Client: The target is a bacterial DUF4258 domain-containing protein: MLKIAWIHSCVRKSKYYFSKHADQERQNDELIFEEVEEALLSARIIEHYKDTGRGESCLTVGFTNSGKPIHMVCGKRGSWLAVVTVYIPRPPKFKTIYERGKK

The starting design is an antibody Fv: VH: EVQLVQSGAEVKKPGESLKISCKGSGYTVSHSSIAWVRQMPGKGLEWMGMIRISTSLIRYSPSFQGQVTISADKSITTAYLQWSSLKASDTAMYYCARTNPNVPDMLDYWGQGTLVTVSS VL: DIVMTQTPLSSPVTLGQPASISCRSSQSVEPPPYNIFLSWLQQRPGQPPRLLIYKASNRASGVPDRFSGSGAGTDFTLKISRVEAEDVGVYYCMQTLAGLFTFGGGTKVEIK

Predicted complex (target, then binder):
């Protein structure tokens, strides 16, 4: 099970990367690389996902230095942290930044 | 317009201290890292290290760890490269460069360079 | 440290003819298949370096399409399809894996 301390360590060591999908989503939300890194360094895990053939992953929530909440799906790929998905949480999918909505 | 403006050329003697600067403008400086690159006369480029402005994380090349100090002052959008005691072998051109806010580790804009000459 | 080896050291080229520069890393600079931590820089005489290519094959803003990059794993190539007078200078590959950068030794392109 992924630990937040490991995620923060990878980010501090620059031992992480964005998937193609995450890069596209980040740019669609007009989030720059540094904003996502800020959020990763302050992140906490809010959901855990089991390994479905690509390794285990988790949903994290963190904040930019300006206070913007960001969701990031993080996985382990070898010794690397992979940022698989990045988005700004919004209704109705998320009722709060910490809780999924019903539907 | 993104600009990185470096401090002027320096002529120093061995044993003297030196602090050179790289001031960023035309972008949000806290959204980037600043890297320092040495080019000895007639030689190629050498990465010295980098400071990530928003998090204050510093990385040094193993060859330069303990040889120089990299720092920044966010209030004046300026990064610094500093020697406590210069050697003649420190004679070189020193460039700063920024990382692109959207593409990690891409050095997209470079300063004009600071020539440091260390001779007795 | 990842060592970057460039060949050739010097590439004299007739104006309008192609040039090709190779860069080899001592270990893979693309642990994930999508992310390639390899860039190419140009340094014209008397000028600071300028970014040409990032992620092995993407041209930086304002870079003419006569410049192209390719490669994967440990082997990378920069090509200039038709060399112009303004292309004279030294070209460097640079790896950025895990935030620890190293440069190749450089390749001088000159008009013969």
């Amino acid at each position: 099970m992924l630990k937040i301390a490991w995620i923060h360590s990878c980010v501090r060591k620059s031992k992480y990367y964005f998937s193609k999908h995450a890069d596209q989503e980040r740019q669609n939300d007009e989030l720059i690389f540094e904003e996502v890194e800020e959020a990763l360094l302050s992140a906490r895990i809010i959901e855990h996902y089991k390994d479905t053939g690509r390794g285990e992953s988790c949903l994290t929530v963190g904040f930019t230095n300006s206070g913007k909440p960001i969701h990031m799906v993080c996985g382990k790929r070898g010794s690397w942290l992979a940022v698989v998905t990045v988005y700004i949480p919004r209704p109705p999918k998320f009722k709060t930044i910490y809780e999924r909505g019903k539907k | 317009e993104v600009q990185l403006v470096q401090s002027g050329a320096e002529v120093k003697k061995p044993g003297e201290s030196l602090k050179i600067s790289c001031k960023g403008s035309g972008y949000t400086v806290s959204h980037s890292s600043i890297a320092w690159v040495r080019q000895m006369p007639g030689k190629g480029l050498e990465w010295m290290g980098m400071i990530r402005i928003s998090t204050s994380l510093i990385r040094y090349s193993p060859s330069f760890q303990g040889q120089v100090t990299i720092s920044a002052d966010k209030s004046i959008t300026t990064a610094y490269l500093q020697w406590s005691s210069l050697k003649a072998s420190d004679t070189a051109m020193y460039y700063c460069a920024r990382t692109n806010p959207n593409v990690p580790d891409m050095l997209d804009y470079w300063g004009q360079g600071t020539l440091v000459t260390v001779s007795s | 440290d990842i060592v970057m080896t460039q060949t050739p050291l010097s590439s004299p080229v007739t104006l309008g003819q192609p040039a090709s520069i190779s860069c080899r890393s001592s270990q893979s600079v693309e642990p994930p298949p999508y992310n390639i931590f390899l860039s190419w820089l140009q340094q014209r005489p008397g000028q600071p370096p300028r970014l040409l290519i990032y992620k092995a094959s993407n041209r930086a803003s304002g870079v003419p399409d006569r410049f192209s990059g390719s490669g994967a794993g440990t082997d990378f190539t920069l090509k200039i399809s038709r060399v112009e007078a303004e292309d004279v200078g030294v070209y460097y590959c640079m790896q950025t894996l895990a935030g620890l950068f190293t440069f190749g030794g450089g390749t001088k392109v000159e008009i013969k």

How does it sit on the target?

Consultant: Every structure and outcome here is a computed prediction, not a measurement. Numbering runs sequentially along each chain. HC and LC mark the binder's heavy and light chains, and unmarked residues are the target's.

In CDR-H2, HC R52 forms a salt bridge with E37, and HC L57 rests against R12. In CDR-H3, HC P101 pairs backbones with F33, HC N102 hydrogen-bonds to R26, and HC P104 lies against F33. In CDR-L1, LC Y34 hydrogen-bonds to D23 and LC N35 to the backbone of F18, while CDR-L3 leans on W80.

Client: How does a first round of HC L57T with LC F37W compare with the start?

Consultant: It probably underperforms it. Beforehand, HC L57 meets R12 and LC F37 only grazes Y17. The variant cannot be placed reliably, so its contacts offer no explanation, and neither mutation can be blamed alone.

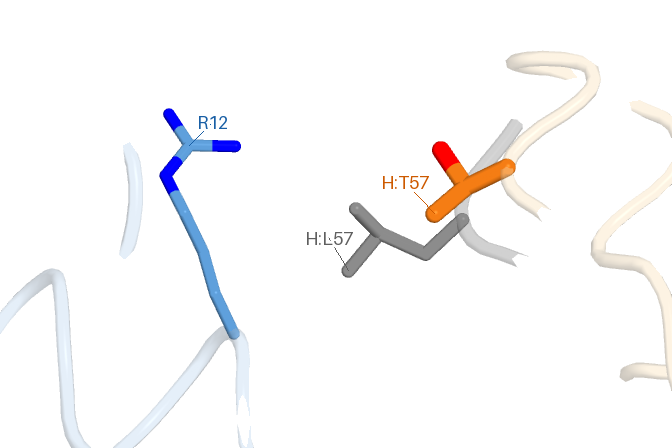
HC L57T near target R12, with the variant laid onto the earlier pose, the old side chain gray, the new one orange and the target residue blue. The close-ups each come from a single predicted structure, whose polar contacts are dashed; the discussion ignores those that don't recur across predictions.

Client: Does HC N102Q sacrifice binding strength?

Consultant: No, predicted strength is preserved. Glutamine keeps the backbone and side-chain hydrogen bonds to R26 and also reaches I32. The longer amide seems to do the same job, and the start remains the current lead.

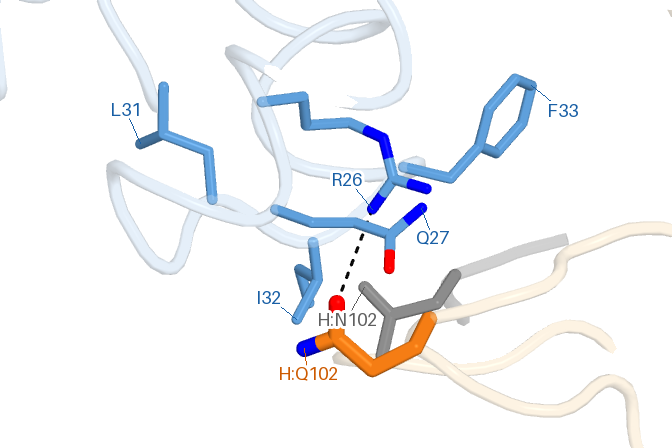
HC N102Q with target R26, I32 and F33.

Client: Weaker or stronger with HC L57D?

Consultant: Neither, by prediction. Aspartate gives up leucine's contact with R12 and finds no lasting partner, despite their opposite charges. That suggests the leucine contact contributes little here.

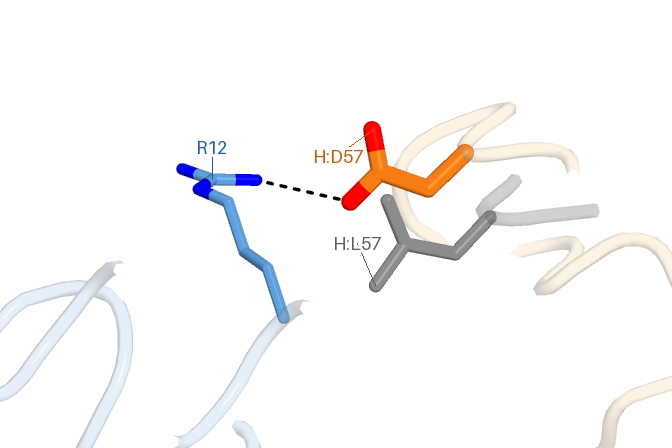
HC L57D beside target R12.

Client: Is LC Y34R a gain or a loss?

Consultant: Seemingly a loss in predicted binding. The tyrosine lies along S19 and K20 and hydrogen-bonds to D23. Arginine removes the ring and could bring positive charge near K20, but the variant's pose is too uncertain to confirm that reading.

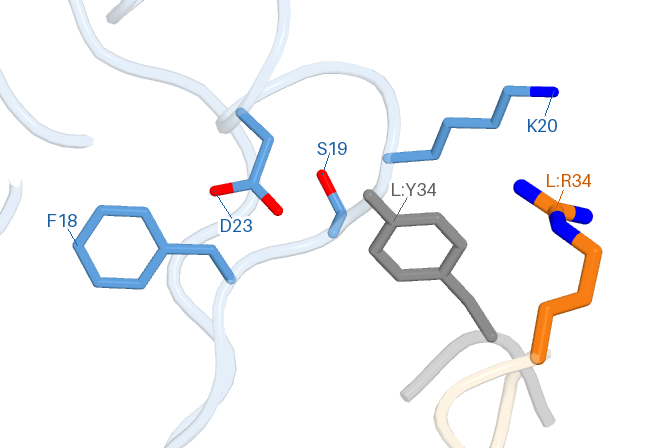
LC Y34R with target S19, K20 and D23.

Client: Does LC Y34S make this a weaker binder?

Consultant: Yes, it is predicted to be weaker, again with no dependable pose. Serine keeps a hydroxyl but is probably too short to cover S19 and K20 while reaching D23. Both replacements point to a need for tyrosine's shape.

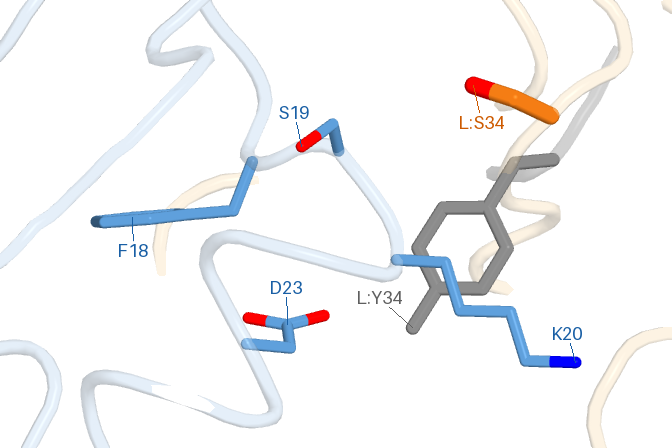
LC Y34S with target S19, K20 and D23.

Client: How does HC L57Y fare against the current lead?

Consultant: It probably falls short, so the start stays. Whether tyrosine keeps leucine's contact with R12 is unclear, as the pose is unsettled. Since aspartate is tolerated without that contact, the ring's bulk may be the trouble.

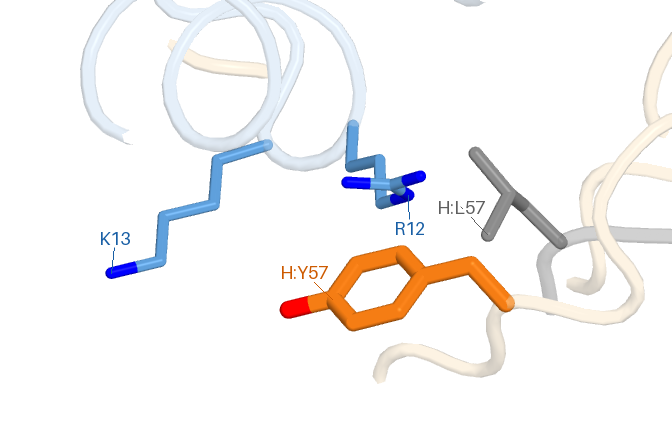
HC L57Y near target R12 and K13.

Client: Does HC P104K cost binding strength?

Consultant: No, predicted strength improves greatly, and this becomes the current lead. Proline meets only F33. Lysine keeps that contact, adds Y16, and hydrogen-bonds to both the backbone and side chain of S14. Its long carbon stem plausibly suits the aromatic rings while its amine reaches polar partners. Elsewhere, LC F37 settles against W80, and HC R59 loses its hydrogen bond to S14.

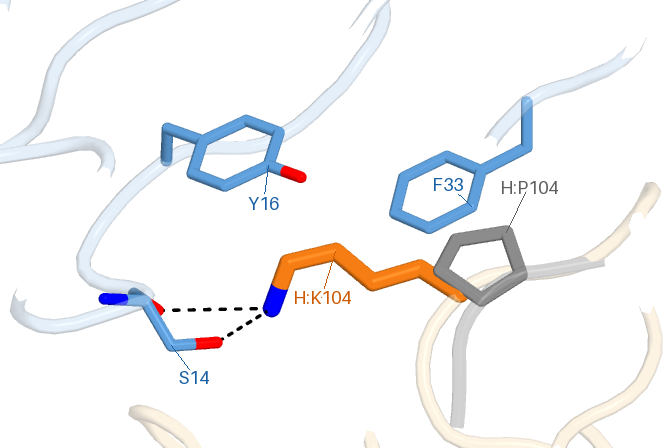
HC P104K with target S14, Y16 and F33.

Client: Is the binder weaker or stronger with LC N35G?

Consultant: Weaker, as modelled. Asparagine sits against Y17 and hydrogen-bonds to the F18 backbone, whereas glycine holds no stable contact. LC I36 moves onto Y17, but LC Y34 lets go of D23 and HC N102 leaves I32. The asparagine may therefore also help position the neighbouring tyrosine.

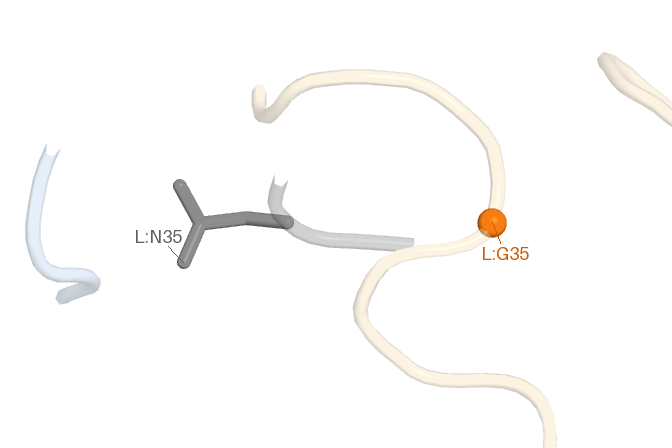
LC N35G, with the old binder laid onto the new pose and no target residue close enough to draw.

Client: On this current lead, is HC N102Q a gain or a loss?

Consultant: Seemingly a wash in the predictions. The hydrogen bonds to R26 persist, though this time glutamine lacks an I32 contact that asparagine has, and LC F37 slips off W80. Those contacts appear dispensable, and asparagine stays.

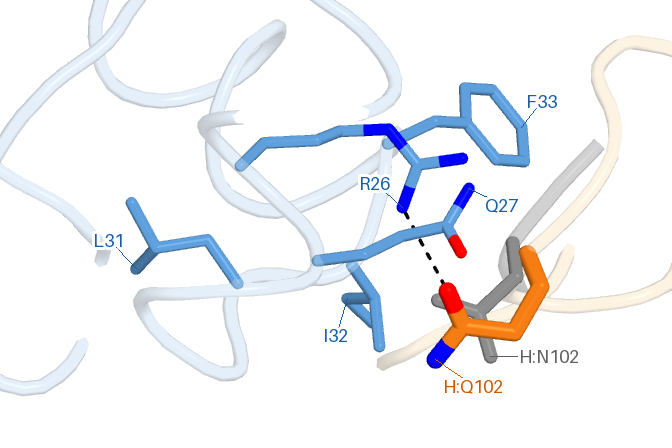
HC N102Q with target R26, Q27 and I32.

Client: Do HC R52K and LC N35L together weaken the binder?

Consultant: Yes, weaker binding is expected. Lysine retains arginine's salt bridges to E34 and E37, though it fits less closely against E37. Leucine still meets Y17, but its side chain cannot hydrogen-bond to the F18 backbone, and LC Y34 again loses D23. The resemblance to LC N35G casts suspicion on the leucine, but this round does not separate the mutations.

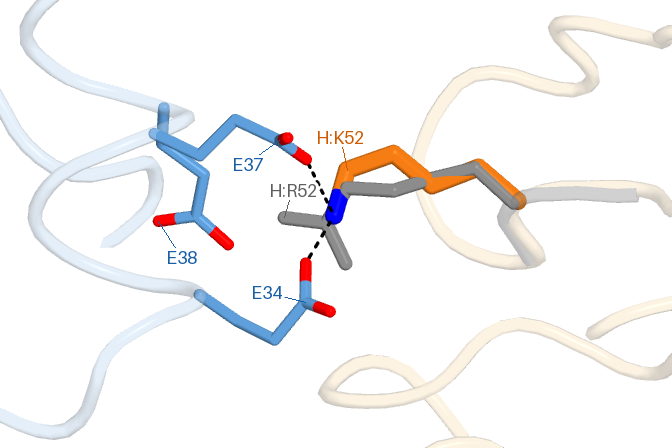
HC R52K with target E34, E37 and E38.

Client: How does HC N102D compare with the current lead?

Consultant: It probably matches it, and is not carried forward. Aspartate keeps the backbone hydrogen bond to R26, turns the side-chain bond into a salt bridge, and loses I32. The added attraction may be offset by the cost of stripping water from a charged group.

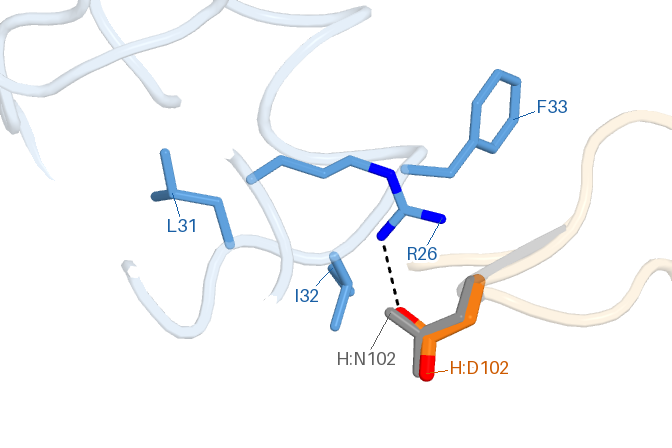
HC N102D with target R26, I32 and F33.

Client: Does LC A98N with LC G99H sacrifice strength?

Consultant: Yes, predicted strength falls sharply. The alanine only brushes K13, S14 and W80, and the glycine brushes S14. Asparagine stays similarly loose, while histidine presses against K13 and S14 and hydrogen-bonds to the S14 backbone. HC S54 gains bonds to E38 and N65, but HC N102 leaves I32 and LC F37 leaves W80. These contacts do not explain so large a drop. Larger side chains may strain the loop, and either mutation could be responsible.

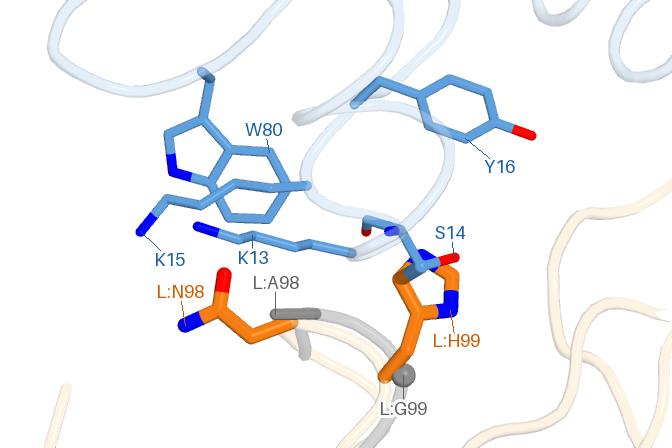
LC A98N and LC G99H with target K13, S14 and W80.

Client: Weaker or stronger with HC L57I and HC P101Q?

Consultant: Stronger, by prediction, and both enter the current lead. By now the leucine only skims L41, whereas isoleucine rests against R12. Glutamine keeps proline's backbone pairing with F33, drops the one with E34, and takes up contact with I32 as HC N102 loses it. HC H31 also meets E35, and HC S33 gains hydrogen bonds to E34. The heavy chain may seat better overall, but the credit belongs to the pair.

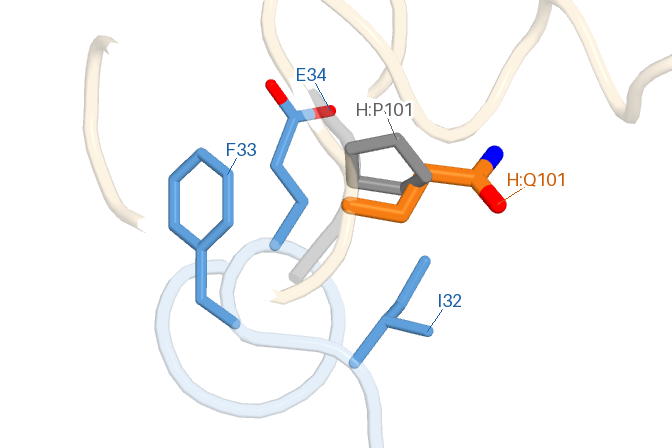
HC P101Q with target I32, F33 and E34.

Client: Is HC K104P, a return to proline, a gain or a loss?

Consultant: Seemingly a large loss in computed binding, so lysine stays. Proline retains F33 but forfeits the contact with Y16 and the hydrogen bonds to S14 and the Y16 backbone. HC S32 and HC S33 also lose their bonds to E34. The lysine's advantage thus holds in both directions and in different backgrounds.

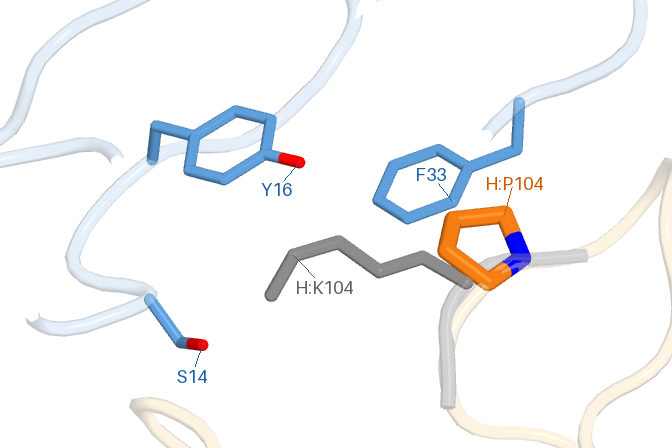
HC K104P with target S14, Y16 and F33.

Client: Does HC V103T make it a weaker binder?

Consultant: Not weaker, just equivalent in the predictions, and valine stays. The similarly shaped side chains both merely graze F33. HC T99 gains a hydrogen bond to E34 as HC S32 loses its own, and LC F37 leaves W80. The position looks peripheral.

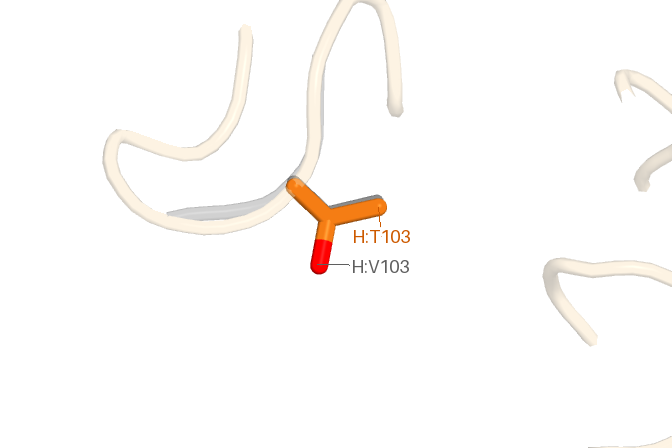
HC V103T, with no target residue close enough to draw.

Client: How does LC P31I measure up to the current lead?

Consultant: It probably outperforms it, and is kept. Proline touches only W80, while isoleucine spans Y17 and W80, so a branched hydrophobic side chain seems to fill this aromatic patch better. Nearby, LC A98 gains contact with W80 as LC F37 loses it, and LC P32 leaves Y17. HC R52 closes in on E34 and loses a hydrogen bond to S14.

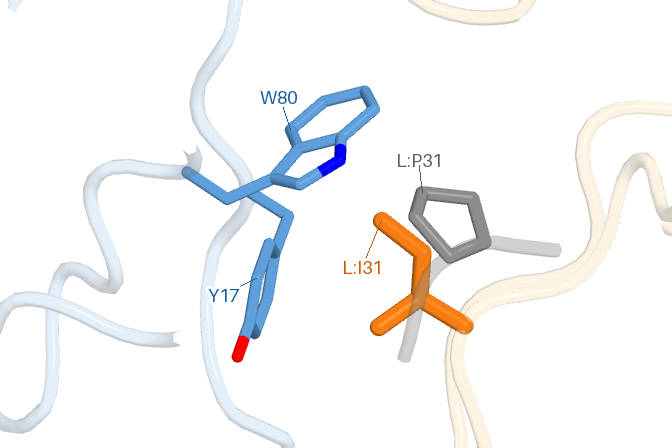
LC P31I with target Y17 and W80.

Client: Which design is best overall?

Consultant: The one carrying HC L57I, HC P101Q, HC P104K and LC P31I. It is predicted to bind far better than the start, with a confidently modelled interface: VH: EVQLVQSGAEVKKPGESLKISCKGSGYTVSHSSIAWVRQMPGKGLEWMGMIRISTSIIRYSPSFQGQVTISADKSITTAYLQWSSLKASDTAMYYCARTNQNVKDMLDYWGQGTLVTVSS VL: DIVMTQTPLSSPVTLGQPASISCRSSQSVEIPPYNIFLSWLQQRPGQPPRLLIYKASNRASGVPDRFSGSGAGTDFTLKISRVEAEDVGVYYCMQTLAGLFTFGGGTKVEIK

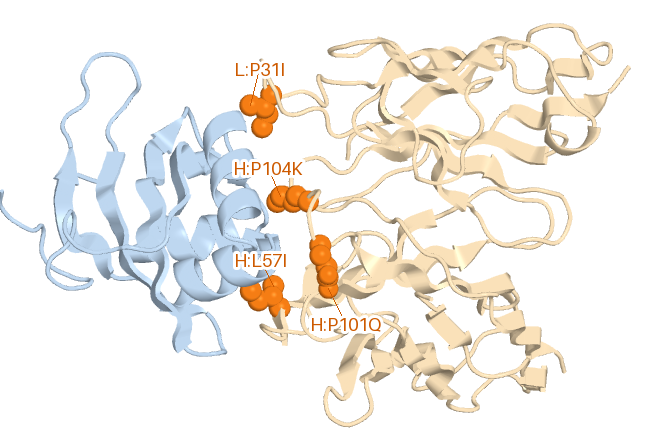
The whole final complex, with the target pale blue, the binder pale orange and side chains that differ from the start as orange spheres.

Client: What does this target want from a binder?

Consultant: The predictions most clearly favor lysine at HC 104, lying across Y16 and F33 and bonding to S14. They also favor isoleucine at LC 31 against Y17 and W80, tyrosine at LC 34 reaching D23, and asparagine at LC 35 for the F18 backbone. HC I57 and HC Q101 are supported as a pair. The acidic stretch of E34, E37 and E38 is met by HC R52, HC S33 and HC S54, while R26 accepts asparagine, glutamine or aspartate at HC 102.

They disfavor proline at HC 104, tyrosine at HC 57, arginine or serine at LC 34, and glycine at LC 35. Among paired mutations, they argue against HC L57T with LC F37W, HC R52K with LC N35L and, most strongly, replacing the small LC A98 and LC G99 with asparagine and histidine.